# Designing a nanobody against a Phytoplasma tRNA methyltransferase

A tyrosine on a strand of the Phytoplasma tRNA methyltransferase offers a binder two things at once: a backbone to pair with and a ring to lean against. The starting nanobody uses both through its CDR3 loop.

Target sequence: MKRIPFIASLTKGYNTVLDIGTDHGLVLKKAFQKGYIQKAIASDLRSKPLLQSQKNLQNYPVTFYLSDGFAKIDQDFDLALICGLGTHTIIKILEQAPNKSKHFVLGAQSKQKYLKQWLSENHFTTLAEYYLFDKFFYSFLKITGIN

Starting nanobody: EVQLVESGGGLVQPGGSLRLSCAASGFTFDDLYYIHWVRRAPGKGEELVARIDLKTGSTYYADSVKGRFTISADISKNTAYLQMNSLRVEDTAVYYCARFRAIYDPEFEVYIEAHWGQGTLVTVSS

Co-folded model of the target and the binder:
Amino acid sequence: MKRIPFIASLTKGYNTVLDIGTDHGLVLKKAFQKGYIQKAIASDLRSKPLLQSQKNLQNYPVTFYLSDGFAKIDQDFDLALICGLGTHTIIKILEQAPNKSKHFVLGAQSKQKYLKQWLSENHFTTLAEYYLFDKFFYSFLKITGIN
Amino acid sequence: EVQLVESGGGLVQPGGSLRLSCAASGFTFDDLYYIHWVRRAPGKGEELVARIDLKTGSTYYADSVKGRFTISADISKNTAYLQMNSLRVEDTAVYYCARFRAIYDPEFEVYIEAHWGQGTLVTVSS
């Protein structure tokens, strides 16, 4: 499974990484194990996955939020990961972003063309687009916007 | 403007053959890019079927199609092909031609600068 370590590799060069929808926290765990990041913020809407992430990340400097996107998050970040989610959900999360000029990595499960159109119409700039092959293609967008 | 146009899809019986074509415009096949054939079956992700390095002629095939499918390119016609033999019901999908530029990475197979065609439907049914 190359998707988790690849997403983690995209955190290299950032100090504080927010993982929205962290699930079991495996992306952040890999990023810490590789020494890519200094601290992290982990959030999920669902309490059971977030509890598992707390166990998986217990030895790392991570703050945890049970949050719908950015709603409950009151810490600053350098990069936000918004991966493994549907395009509608990604859009709603981006609309909540307290500072759209930060960097974001998006990994939409579907409707990538619609997401790109929405990003362009909402003044986000694509900094990079990656396609990872691991039996299937996974697409990721690194973006930044304007407040 | 880079454009890729697929053709040659259709309805075929199991065991049959089809040849897909991918006509390129806005670039020439002597560039340092890869041409991929990618398929999407209903409710499934985008599976890499085959790719060809246009500079070296090196090829790759998914295990599911190895020995049955052949990718090739005709630089003089600016066209890539996918010869599909011994077709099975599970080969039913929309087939896309795509142009990618690979970046070197020791751990990951990563591509950038994707251009996709519109797709051609292949249906394999008795």

All structures and binding effects here are computed, and none has been tested by experiment. Numbering runs sequentially along each chain, with no antibody scheme. Target residues are marked as such, and all others belong to the binder.

The tyrosine is target Y131. At the start, Y111 and E109 form backbone hydrogen bonds with target Y131 and F133 respectively, while F108 reaches a nearby helix. Each trial modifies the best design so far, called the reference.

1. F100 rests on target Y131, and V110 on target F6 and Y130. Is F100->M/V110->A expected to enhance or reduce affinity? It is expected to enhance it, and becomes the reference. M100 meets target F137, and A110 target F6 and L132. I103 gains target Y130 and E107 gains target P5 and K30, although F108 loses target K2 and L132. Slimmer side chains may let the loop settle differently, but neither substitution can be credited alone.

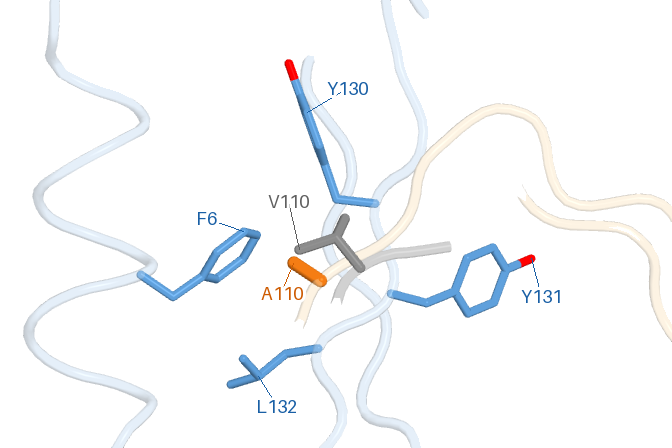
V110->A beside target F6, Y130, Y131 and L132, with the old side chain gray, the new one orange and target residues blue. Only one of the repeated predictions is pictured each time, with dashes for its possible hydrogen bonds; the text follows the consensus of the predictions, so the two can differ.

2. E107 touches target P5 and forms salt bridges with target K30 and K34, while F108 lies against target P5, F6 and S9. Does E107->Q/F108->N favor or disfavor binding? It is predicted to disfavor it strongly. No reliable bound arrangement emerges, plausibly because a charge and a hydrophobic ring disappear together.

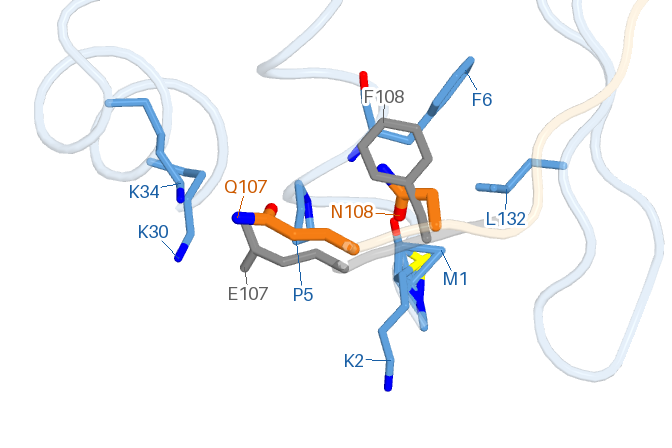
E107->Q/F108->N with target M1, K2, P5, F6, K30, K34 and L132.

3. E107 pairs with target K30 and K34, whereas E113 only grazes target E129. Does E107->D/E113->L enhance binding? Yes, predicted binding improves, and both substitutions are kept. D107 retains target P5 and the salt bridge to target K34. L113 forms a backbone hydrogen bond with target E129 and nestles against target E129 and Y131. Removing an acid beside another acid may help extend the backbone pairing.

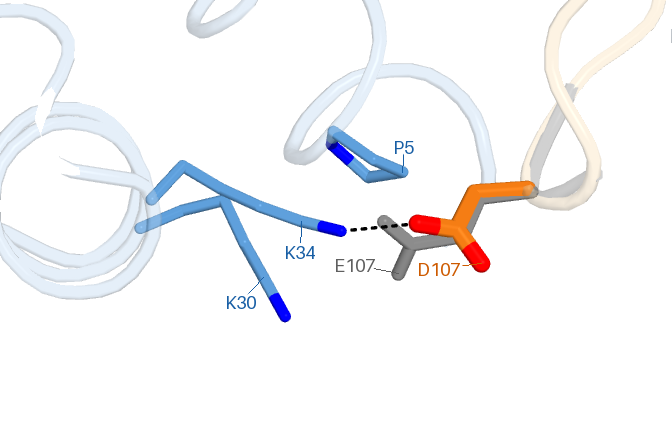
E107->D with target P5, K30 and K34.

4. D107 contacts target P5 and K34, and Y111 bonds to target Y131 while leaning on target F137. What is the predicted consequence of D107->T/Y111->I? Decline, and a large one. The binder cannot be placed with confidence. Losing the salt bridge, the aromatic ring or both could be responsible.

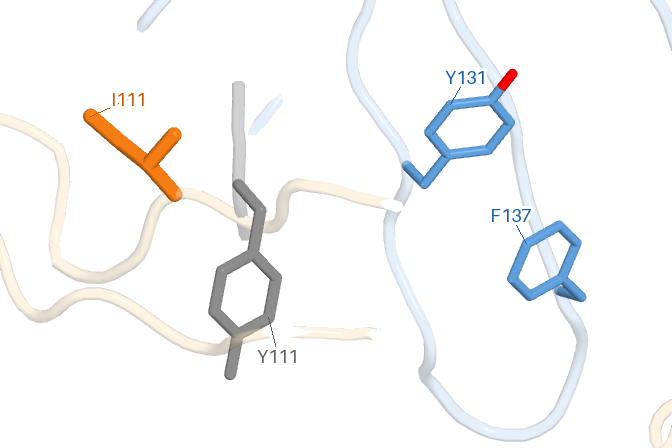
Y111->I with target Y131 and F137.

5. M100 now lies against target Y131 and F137, and I103 against target Y130. Is M100->Y/I103->Y expected to raise or lower affinity? It is expected to lower it sharply. The modeled complex is too uncertain to read, though two bulky rings may crowd the loop.

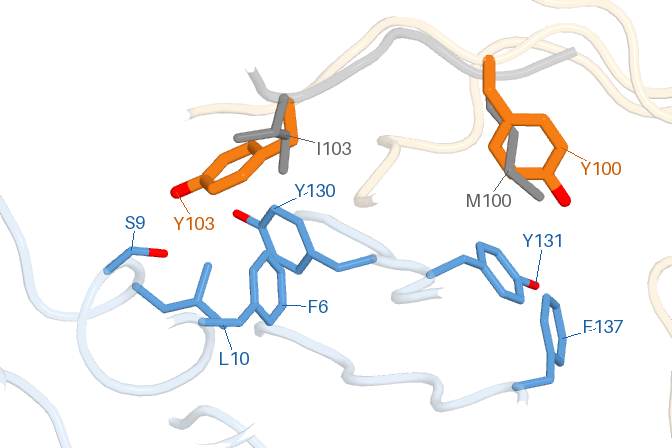
M100->Y/I103->Y with target F6, S9, L10, Y130, Y131 and F137.

6. D107 offers its charge to target K34, and Y111 sits against target F137. Does D107->Y/Y111->L favor or disfavor binding? It heavily disfavors predicted binding, leaving no dependable picture of the interface. Tyrosine cannot replace an acid in a salt bridge, and leucine may be a poor stand-in for a broad ring.

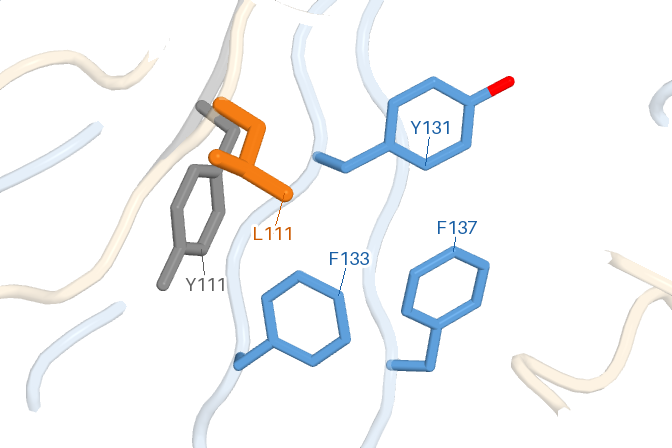
Y111->L with target Y131, F133 and F137.

7. Y111 and L113 pair with the target backbone and touch target F137 and target E129 and Y131, respectively. Does Y111->W/L113->Y enhance binding? No, predicted binding falls greatly. Both backbone bonds survive, but Y113 loses the leucine's packing, and H36 and Y60 part from target F137 and F133. The larger rings may prevent a close fit.

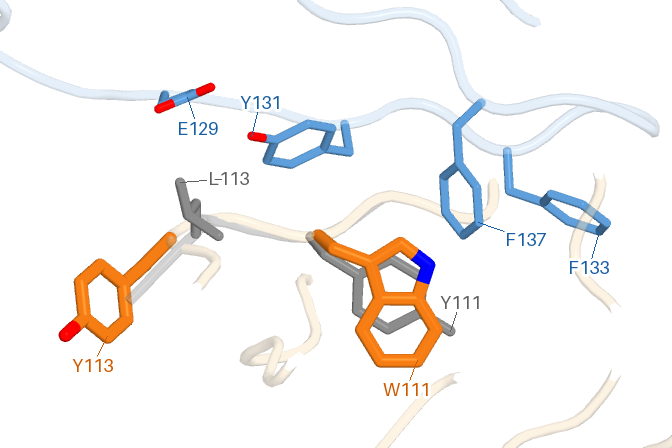
Y111->W/L113->Y with target E129, Y131, F133 and F137.

8. With Y111 still on target F137 and L113 on target E129 and Y131, what word describes the expected effect of Y111->W/L113->D? Decline. W111 keeps its backbone bond but shifts its packing to target Y131, while D113 loses its bond and only brushes target E129. Repulsion between the acids could explain that local loss, but the decline may also come from tryptophan.

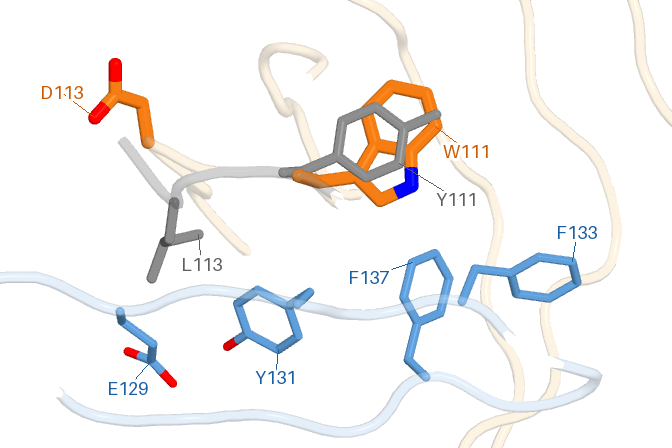
Y111->W/L113->D with target E129, Y131, F133 and F137.

9. M100 touches target Y131 and F137, and F108 covers target P5, F6 and S9. Is M100->I/F108->L expected to enhance or reduce affinity? A large reduction is expected, with no trustworthy placement of the binder. Both replacements are hydrophobic, which suggests that shape also matters at one or both positions.

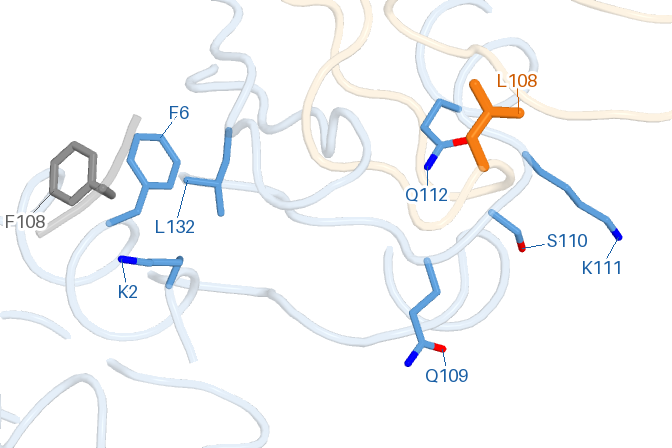
F108->L, laid onto the earlier design's pose, with target K2, F6, Q109, S110, K111, Q112 and L132.

10. R51 in CDR2 hardly reaches target F133, while Y111 engages target Y131 and F137. Does R51->F/Y111->L favor or disfavor binding? It is predicted to disfavor it strongly, and the bound geometry is unresolved. This again hints that position 111 needs its ring, although the accompanying substitution clouds each case.

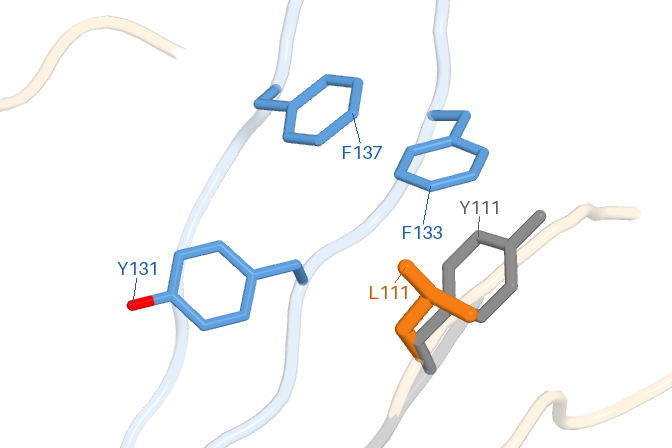
Y111->L with target Y131, F133 and F137.

11. F108 sits on target P5, F6 and S9, and A110 on target F6 and L132. Does F108->Y/A110->V enhance binding? No, computed binding is much weaker, and no convincing complex forms. Both substitutions add bulk near target F6, where room may be limited.

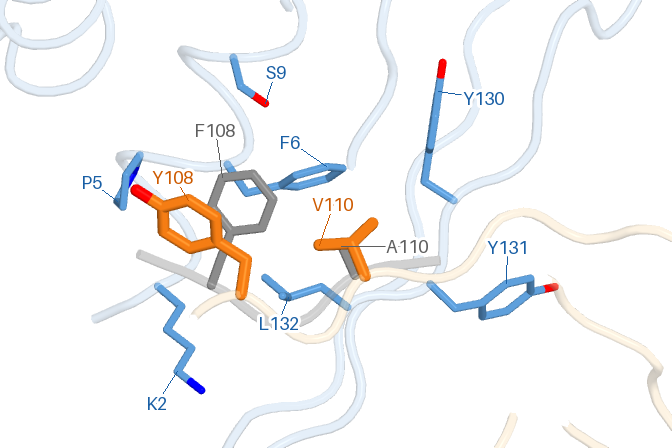
F108->Y/A110->V with target K2, P5, F6, S9, Y130, Y131 and L132.

12. E109 and L113 each have a backbone bond and close packing, with target F133 and E129 respectively. What change is predicted for E109->T/L113->D? None, roughly, so the reference stays. Both bonds vanish, but H36 and M100 gain target F133 and E46 gains target F137. This rearrangement may offset the losses.

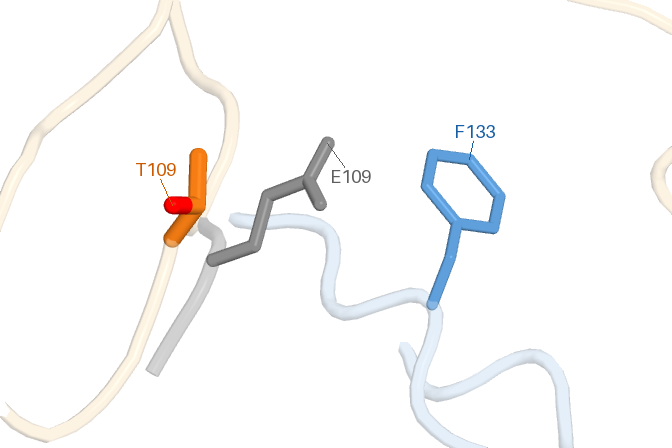
E109->T with target F133.

13. M100 spans target Y131 and F137, and D107 meets target P5 and K34. Is M100->F/D107->Q expected to raise or lower affinity? It is expected to lower it greatly. F100 touches only target Y131, and Q107 trades its predecessor's contacts for a backbone hydrogen bond to target K2. That neutral bond may be a poor exchange for the salt bridge, though lost packing could also contribute.

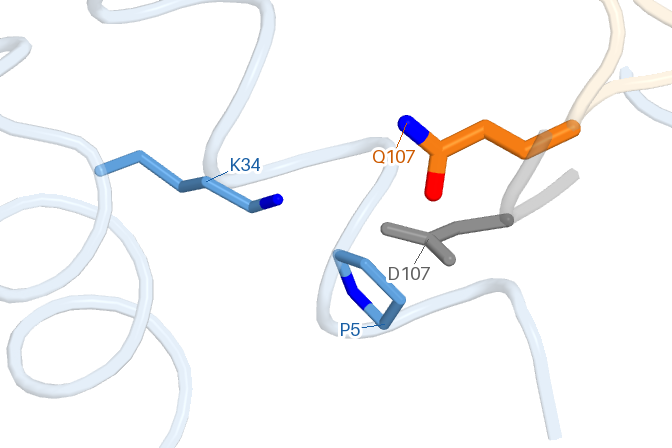
D107->Q with target P5 and K34.

14. D31 in CDR1 makes no lasting target contact, while E109 bonds to and rests against target F133. Does D31->G/E109->V favor or disfavor binding? It is predicted to favor it, and this variant becomes the reference. G31 also lacks a steady partner, and V109 gives up target F133 and merely skims target L132. The contacts do not explain the gain.

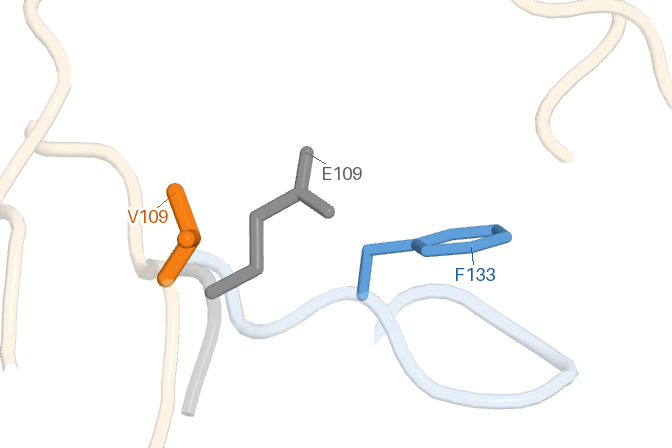
E109->V with target F133.

15. A110 touches target F6, and Y111, still bonded to target Y131, now leans on target F133. Does A110->T/Y111->W enhance binding? No, predicted binding drops steeply. Those contacts persist and W111 adds packing against target Y131, yet D107 loses target P5 and K34. Extra bulk may pull that part of the loop off the helices.

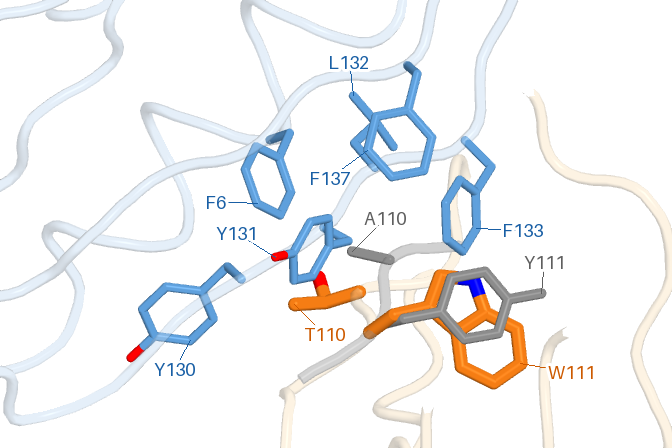
A110->T/Y111->W with target F6, Y130, Y131, L132, F133 and F137.

16. V109 scarcely meets target L132, and I112 lies against target Y130. What word sums up the predicted effect of V109->I/I112->N? Decline, by a wide margin. I109 restores the backbone bond and packing with target F133, and N112 still touches target Y130, so the contacts alone offer no explanation. Burying a polar amide against that ring may be costly.

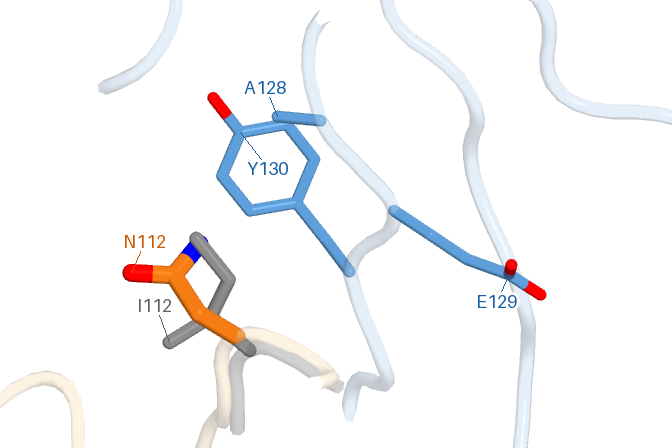
I112->N with target A128, E129 and Y130.

17. V109 only brushes target L132, while L113 bonds to target E129 and covers target Y131. Is V109->A/L113->V expected to enhance or reduce affinity? It is expected to reduce it severely, and the binder's position becomes uncertain. Valine may lack leucine's reach, or alanine may favor the extended backbone less.

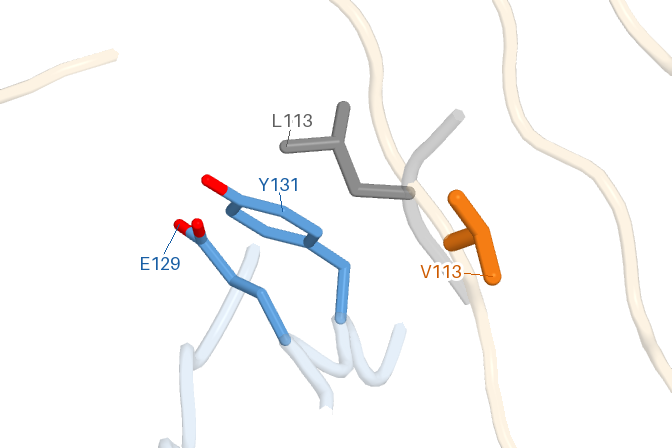
L113->V, laid onto the earlier design's pose, with target E129 and Y131.

The best design comes from trial 14 and carries D31->G/F100->M/E107->D/E109->V/V110->A/E113->L. It is predicted to bind far better than the start, with a confidently modeled interface.

Final nanobody: EVQLVESGGGLVQPGGSLRLSCAASGFTFDGLYYIHWVRRAPGKGEELVARIDLKTGSTYYADSVKGRFTISADISKNTAYLQMNSLRVEDTAVYYCARMRAIYDPDFVAYILAHWGQGTLVTVSS

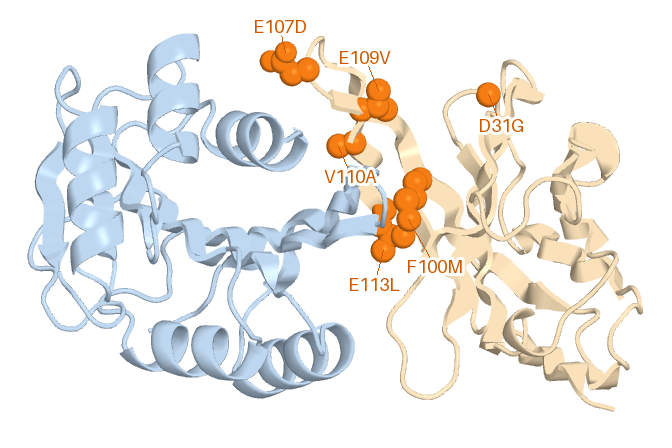
The whole final complex, with the target pale blue, the binder pale orange and side chains that differ from the start as orange spheres.

The predictions favor a CDR3 that pairs with the target strand and covers its aromatic rings. Y111 and L113 supply backbone bonds to target Y131 and E129. Hydrophobic I103 and I112 meet target Y130, while M100, L113 and framework W116 gather around target Y131. Y111 and framework L48 cover target F133, and framework V38 meets target F137.

On the helical side, the predictions favor an acid at binder position 107 for target K34, phenylalanine at 108 against target K2, P5, F6 and S9, and a small alanine at 110 beside target F6. Binder position 109 can do without its backbone bond.

They disfavor designs that neutralize D107, replace F108 or Y111, enlarge A110, make I112 polar, or put a ring or branch in place of M100. Because every trial pairs two substitutions, each of these preferences remains an inference.